Side-chain swaps in an antibody against Q9YH85

The target is the protein with UniProt accession Q9YH85, or possibly one domain of it: ASCIVSGYGHYLTFDGFSFDFQSSCALVLCTTIHGACERSDTFPTFTVTVTAKNEDRDTSLACVVKQVEVEVFNYYIVIHRAYKYTVMINNERLYLPLKLGQGKVNIFAFGFHIVVETDFGLKVVYDWKTFLSVTIPRSFQNLTYGLCGRYNGNPDDDLVAAGGTPRFGVTDFVQSWAKRDTFCR

The starting antibody Fv, with each chain numbered sequentially, is: VH: QVQLVQSGAEVKKPGSSVKVSCKASGYTFSSYLMSWVRQAPGQGLEWIGGIIPELGYTEYNAKFQGRVTITVDKSTTTAYMELSSLRSEDTAVYFCAREPARTYPLGMDVWGQGTTVTVSS VL: DIQMTQSPSSLSASVGDRVTITCKASQSIDSILAWYQQKPGKAPKFLIYAASSLQSGVPDRFSGSGSGTDFTLTISSLQPEDFATYFCQQLYDSPHTFGQGTKLEIK

The predicted pose of the binder on its target:
Amino acid sequence: ASCIVSGYGHYLTFDGFSFDFQSSCALVLCTTIHGACERSDTFPTFTVTVTAKNEDRDTSLACVVKQVEVEVFNYYIVIHRAYKYTVMINNERLYLPLKLGQGKVNIFAFGFHIVVETDFGLKVVYDWKTFLSVTIPRSFQNLTYGLCGRYNGNPDDDLVAAGGTPRFGVTDFVQSWAKRDTFCR
Amino acid sequence: QVQLVQSGAEVKKPGSSVKVSCKASGYTFSSYLMSWVRQAPGQGLEWIGGIIPELGYTEYNAKFQGRVTITVDKSTTTAYMELSSLRSEDTAVYFCAREPARTYPLGMDVWGQGTTVTVSS
Amino acid sequence: DIQMTQSPSSLSASVGDRVTITCKASQSIDSILAWYQQKPGKAPKFLIYAASSLQSGVPDRFSGSGSGTDFTLTISSLQPEDFATYFCQQLYDSPHTFGQGTKLEIK
Repeated sequence: ASCIVSGYGHYLTFDGFSFDFQSSCALVLCTTIHGACERSDTFPTFTVTVTAKNEDRDTSLACVVKQVEVEVFNYYIVIHRAYKYTVMINNERLYLPLKLGQGKVNIFAFGFHIVVETDFGLKVVYDWKTFLSVTIPRSFQNLTYGLCGRYNGNPDDDLVAAGGTPRFGVTDFVQSWAKRDTFCR
Repeated sequence: QVQLVQSGAEVKKPGSSVKVSCKASGYTFSSYLMSWVRQAPGQGLEWIGGIIPELGYTEYNAKFQGRVTITVDKSTTTAYMELSSLRSEDTAVYFCAREPARTYPLGMDVWGQGTTVTVSS
Repeated sequence: DIQMTQSPSSLSASVGDRVTITCKASQSIDSILAWYQQKPGKAPKFLIYAASSLQSGVPDRFSGSGSGTDFTLTISSLQPEDFATYFCQQLYDSPHTFGQGTKLEIK
């Protein structure tokens, strides 16, 4: 299943629910880390975070994906649109392509995109601009949290993390997944 | 052996559409982007857009957004470019060209022979 | 859009001359720049990728240099078959714009 972020703050969850929200906060799209109890011995742990830039433009997109962060296998990967064809890995800037952990994580350019792939099937695709997709295998059903929802086949509960109905809770839902250490909004 | 063979010349009326085909052979189609470039008589090259066949993902020059559609048929290894609402200034030679997809952008290493599209009233 | 400006628009030179064509980007494109040669009635021919790397089969009298915004194509000893129009292209960001071209005429 795939979760998609597209221009103007459009989100499509793993379960097919769509919503719009514009924020400059670093937002957790998809994580397997939730609270103090997690099942890392059964499935790999990861977190994907997106940061958008909300700017008024006469001739360009109002909202771009500025930065994508992927935390996996003790790697902290930062992809920033200002530094195309490079990534930060654990605070060191490296040129593509990259093969980490003997193939556990591969990072490469493909067409108009940068791709992050892991050996367990996480795939992150980013066009350096407005499009970001996160793809995970079926084995992660009911194991994920974040703006991409729960991956449980039910789009009506994808916004439940904020404690309300999907329509009622979009702002609170998005803000609940904002990282606390960023200055945003 | 690597070849891109394009469809034949077209003469069109303003307001109509044209669809140019580009048949690829001699290489792994999904390993390359397919891009479209045009050249008006006596003019330079103009990038129209491109497609990643494996993903179906397209990028278009904003000048053509809303009038151009680029597609592929992977089973026949053929790319298509359709341009609608034609104007006299769309008269040009239209080229397809491939680019390696599994690296950072390098350039268009193989080009089709070109398809002349003439738009006359 | 990234604008690519070539200089000169045209030039005349003699066989054996050293010829230099420049290409300037409106913003940094790192080294993500290609050069093409086009003869009348033909499709462009790929010459140089990554600003300075020579495509297989291209004579070594062709060379490219530059990074950031300023790029140069050099033909070290012009041959009669080098009569053509030359284009640069940036592929750093979409749309992948071309320079306006430089027509090289042999005196």

Every structure and binding outcome here comes from prediction, and none has been measured.

What happens with a swap of E to F at heavy-chain position 59, in CDR-H2? The predicted effect is negative. The glutamate rests against target F112 and forms a salt bridge with target K129, though it also lies near the like charge of target D127. Phenylalanine keeps only the F112 contact, while heavy-chain L33 and I52 both lose theirs with that residue. The bulky ring may be disturbing its neighbours. The starting design remains the reference, the best design so far.

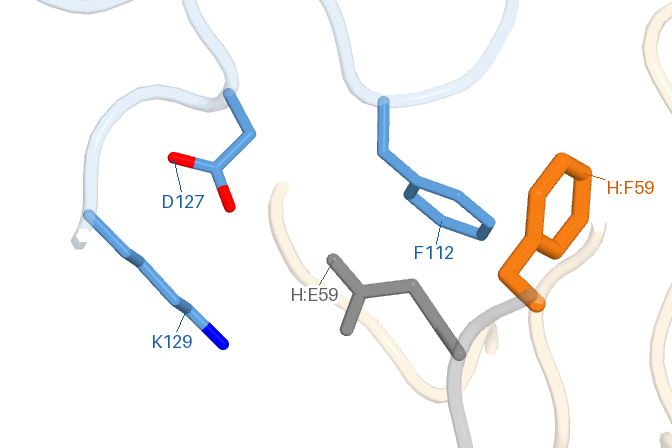
E to F at heavy-chain position 59, with the old side chain gray, the new one orange, and target F112, D127 and K129 blue. Here and below, any dashes link polar atoms that lie close in one sampled model; the text follows the consensus of the predictions, so the two can differ.

How does L to M at heavy-chain position 33, in CDR-H1, fare? Its predicted effect is probably negative. Leucine touches target G111 and F112, whereas methionine touches only F112. A flexible, unbranched chain may fit this loop less snugly, and a new salt bridge from heavy-chain E54 to target K123 does not seem to compensate. The reference stays.

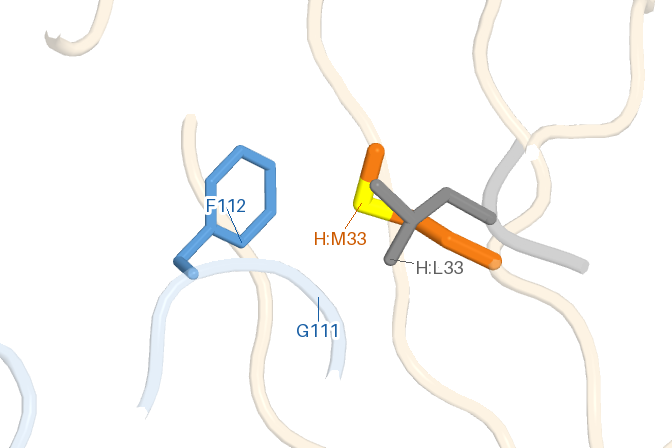
L to M at heavy-chain position 33, beside target G111 and F112.

What about L to W at the same position? This swap is predicted to be harmful. Tryptophan touches only target G111, the antibody shifts its pose, and heavy-chain I52 comes away from target G111 and F112. The double ring is plausibly too large for the original arrangement, and the swap is dropped.

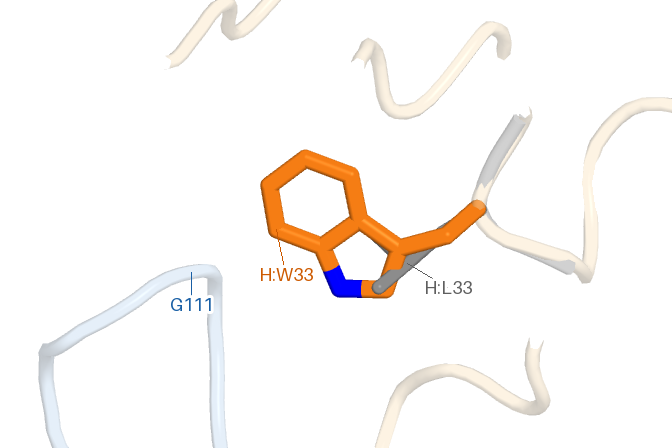
L to W at heavy-chain position 33, near target G111, with the old binder laid onto the new pose.

And L to F at heavy-chain position 33? Here the predicted effect is positive. Phenylalanine keeps leucine's contacts with target G111 and F112 and adds target F110. A single flat ring seems to extend the hydrophobic contact without tryptophan's bulk. Elsewhere, heavy-chain E54 gains a salt bridge to target K123, and heavy-chain Y57 a hydrogen bond to target S133. This variant becomes the reference.

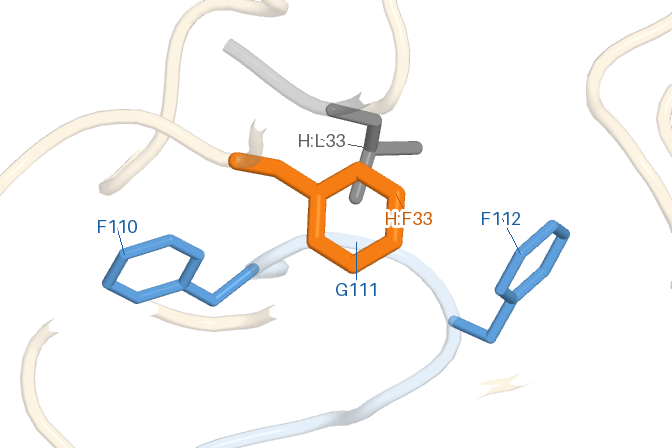
L to F at heavy-chain position 33, with target F110, G111 and F112.

What if one step combines F to I at heavy-chain position 33 with H to L at light-chain position 96, in CDR-L3? The pair is predicted to be harmless, with no real gain. Isoleucine lets go of target F112 but still reaches F110 and G111, while the light-chain leucine lies against target F112 as histidine did. Retaining the F110 contact may matter, but the two effects cannot be separated. Neither swap is kept.

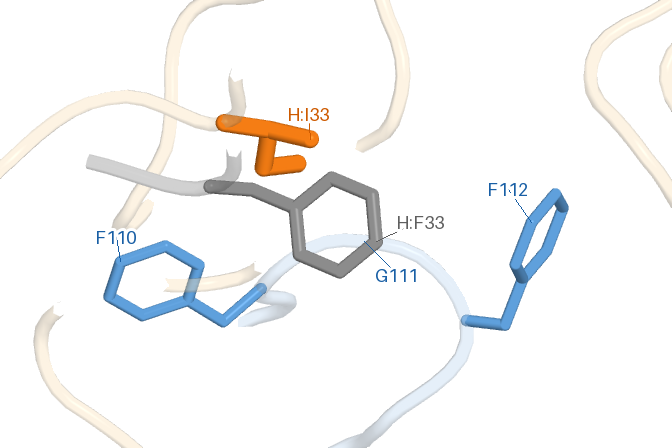
F to I at heavy-chain position 33, with target F110, G111 and F112.

What comes of pairing E to N at heavy-chain position 59 with S to N at light-chain position 94, in CDR-L3? The predicted effect is slightly positive. Both positions touch target F112 before and after. The visible difference is that a neutral amide replaces the negative charge near target D127, which may ease repulsion without adding bulk. Neither swap can take the credit alone, and both enter the reference.

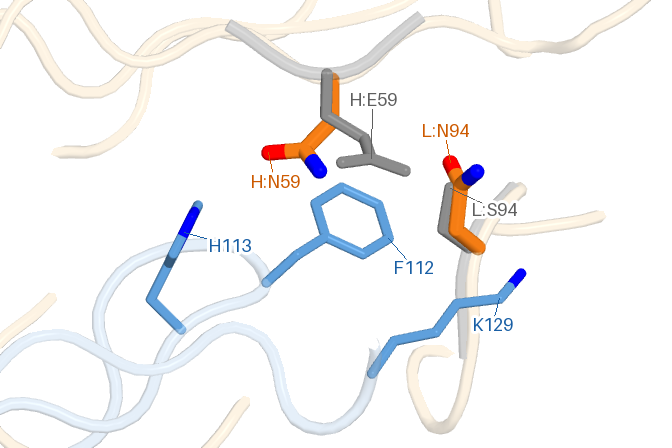
E to N at heavy-chain position 59 and S to N at light-chain position 94, with target F112, H113 and K129.

How does the design respond to D to S at light-chain position 93, in CDR-L3? The swap is predicted to be very harmful. Aspartate forms a salt bridge with target K84, and with serine the antibody can no longer be placed reliably on the target. This particular reference seems to lean on the charge pair, which a neutral hydroxyl cannot reproduce. Aspartate stays.

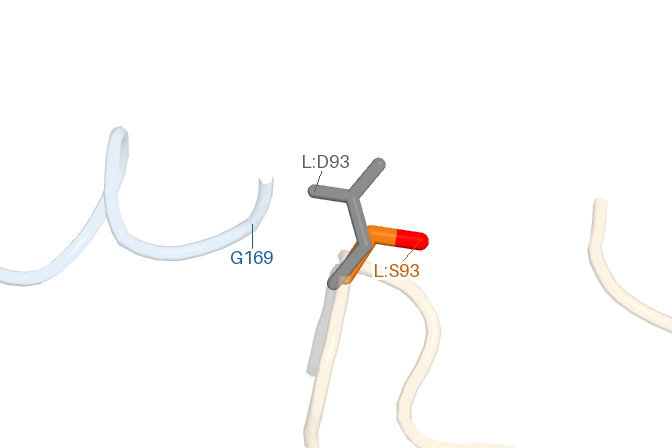
D to S at light-chain position 93, with target G169 and the old binder laid onto the new pose.

Next door, what does Y to R at light-chain position 92 do? Its predicted effect is strongly negative. Tyrosine lies against target K84 and Y85 and makes backbone hydrogen bonds to both. The arginine variant yields no trustworthy pose, so the explanation is an inference: it removes an aromatic surface and brings a positive charge toward the target's lysine. The reference is unchanged.

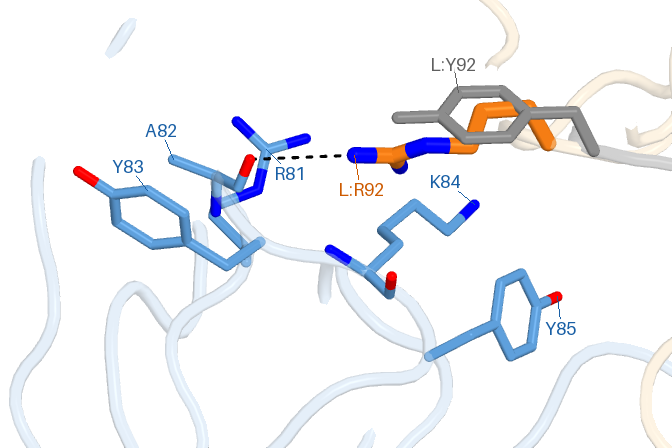
Y to R at light-chain position 92, with the target stretch from R81 to Y85.

What follows from A to G at heavy-chain position 101, in CDR-H3? This step is predicted to be helpful. Alanine sits against target F110, while glycine only grazes A109 and F110. Its neighbours gain, however: heavy-chain R102 now meets target F110, and heavy-chain Y104 meets target Y85. Losing the methyl group may give the loop the room or backbone freedom to settle more closely. Glycine is carried forward.

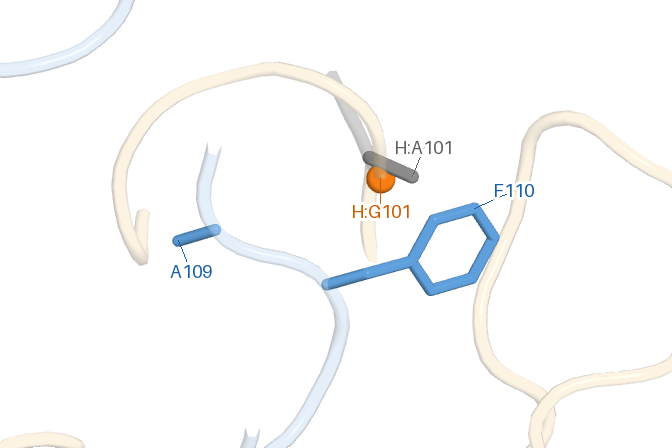
A to G at heavy-chain position 101, beside target A109 and F110.

With that in place, how does D to W at light-chain position 93 fare? The predicted effect is negative, and large. The aspartate that pairs with target K84 is gone, and no dependable binding pose emerges. Since both a small and a large neutral residue have now fared badly, the missing charge is a likelier cause than size in these designs. The swap is discarded.

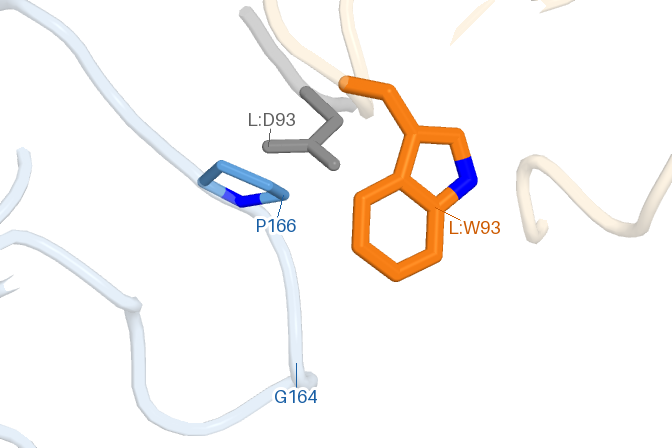
D to W at light-chain position 93, with target G164 and P166 and the old binder laid onto the new pose.

What about H to G at light-chain position 96? The predicted effect is positive. Histidine presses against target F112, which glycine hardly reaches. Meanwhile, heavy-chain N59 gains hydrogen bonds to the target's F112 backbone and to its H113. The freed space may let this target loop sit better between the two chains, even though heavy-chain F33 loses touch with it at F112 and light-chain Y92 loses a hydrogen bond to target K84. This is the new reference.

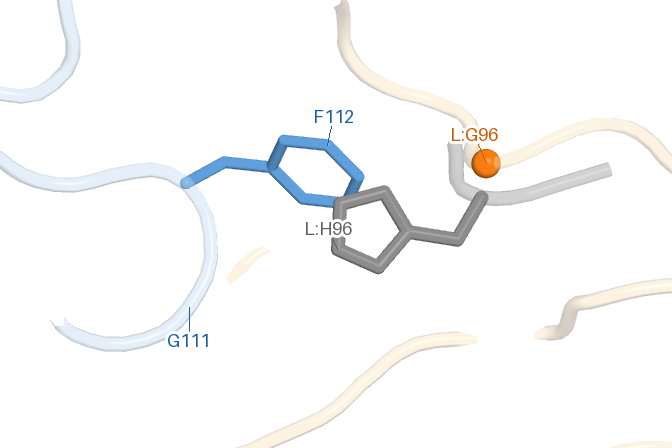
H to G at light-chain position 96, with target G111 and F112.

What does D to W at light-chain position 93 do in this reference? Now it is predicted to be harmless. Tryptophan lies against target K84 in place of the salt bridge. Light-chain D30 gains a hydrogen bond to target Y95, and light-chain Y92 gains one to the backbone of target K84. Only the glycine at light-chain position 96 distinguishes this step from the earlier attempt, so it apparently makes the interface less dependent on the charge pair. With no clear gain, aspartate is retained.

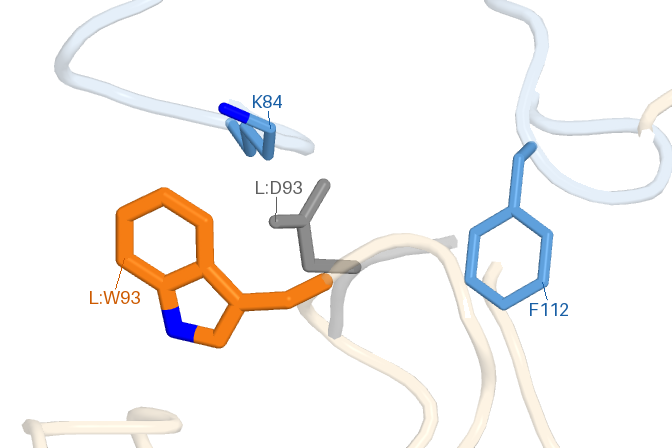
D to W at light-chain position 93, with target K84 and F112.

How does I to F at heavy-chain position 52, in CDR-H2, turn out? The predicted effect is about neutral. Both residues touch target F110, and the ring exchanges target H113 for V115. This looks like an even trade between hydrophobic side chains, and the reference keeps isoleucine.

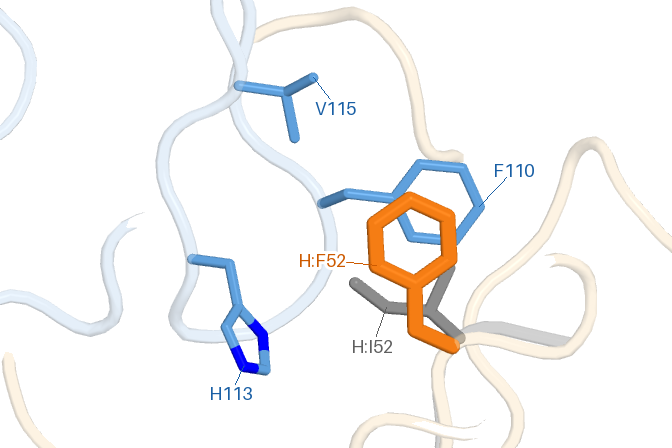
I to F at heavy-chain position 52, with target F110, H113 and V115.

What is the result of Y to S at heavy-chain position 32, in CDR-H1? It is predicted to be harmful. Either residue only brushes target F110, so direct contacts do not explain the result. Heavy-chain Y57 loses its contact with target V125 and its hydrogen bond to target S133, hinting that the tyrosine at position 32 helps position the binding loops indirectly. The swap is not kept.

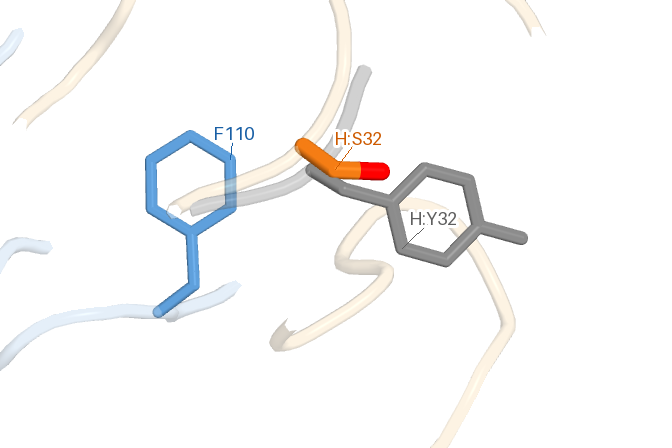
Y to S at heavy-chain position 32, near target F110, with the old binder laid onto the new pose.

Where does I to Y at light-chain position 32, in CDR-L1, lead? Predicted binding is essentially unchanged. Tyrosine rests on target Y85 just as isoleucine does. Light-chain D30 gains a hydrogen bond to target Y95, but heavy-chain Y104 and P105 lose contact with target Y85 and A109, respectively. These changes may cancel out, and the reference stands.

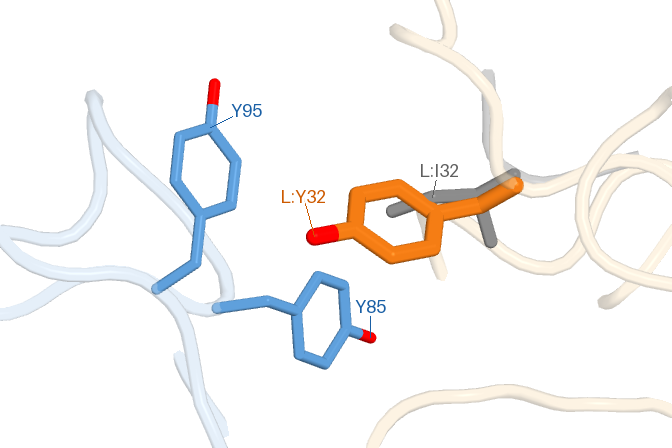
I to Y at light-chain position 32, with target Y85 and Y95.

And Y to W at heavy-chain position 57, in CDR-H2? The swap is predicted to be harmless but brings no advantage. Tryptophan preserves tyrosine's contacts with target V125, F131 and S133, including the hydrogen bond to S133, and also reaches target I4. Either aromatic residue seems to supply the flat surface and polar group that suit this patch. Tyrosine remains.

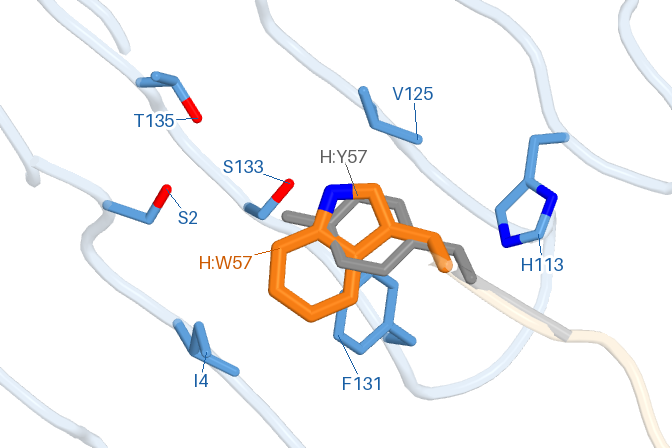
Y to W at heavy-chain position 57, with target residues including I4, V125, F131 and S133.

The best design in the series carries heavy-chain F33, N59 and G101 with light-chain N94 and G96. It is predicted to bind far better than the start, through a confidently modelled interface. Its sequence is: VH: QVQLVQSGAEVKKPGSSVKVSCKASGYTFSSYFMSWVRQAPGQGLEWIGGIIPELGYTNYNAKFQGRVTITVDKSTTTAYMELSSLRSEDTAVYFCAREPGRTYPLGMDVWGQGTTVTVSS VL: DIQMTQSPSSLSASVGDRVTITCKASQSIDSILAWYQQKPGKAPKFLIYAASSLQSGVPDRFSGSGSGTDFTLTISSLQPEDFATYFCQQLYDNPGTFGQGTKLEIK

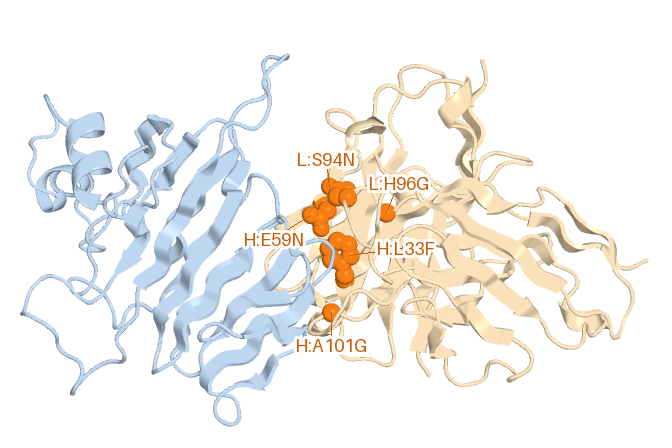
The whole final complex, with the target pale blue, the binder pale orange, and side chains that differ from the start as orange spheres.

The predictions favor a binder that fits closely around target F110, G111 and F112 without crowding them. That means phenylalanine at heavy-chain position 33, a hydrophobic residue at heavy-chain position 52, and glycine at heavy-chain position 101 and light-chain position 96. Asparagines at heavy-chain position 59 and light-chain position 94 are slightly favored as a pair. Nearby, an aromatic residue able to hydrogen bond at heavy-chain position 57 covers target V125, F131 and S133, while heavy-chain R102 pairs with target E117.

At the second patch, target K84 and Y85, the predictions favor light-chain Y92 and D93, with either isoleucine or tyrosine at light-chain position 32. They argue against tryptophan and probably methionine at heavy-chain position 33, phenylalanine at heavy-chain position 59, serine at heavy-chain position 32, and arginine at light-chain position 92. The negative charge facing target K84 is best kept, since its loss is tolerated only in the variant that also has glycine at light-chain position 96.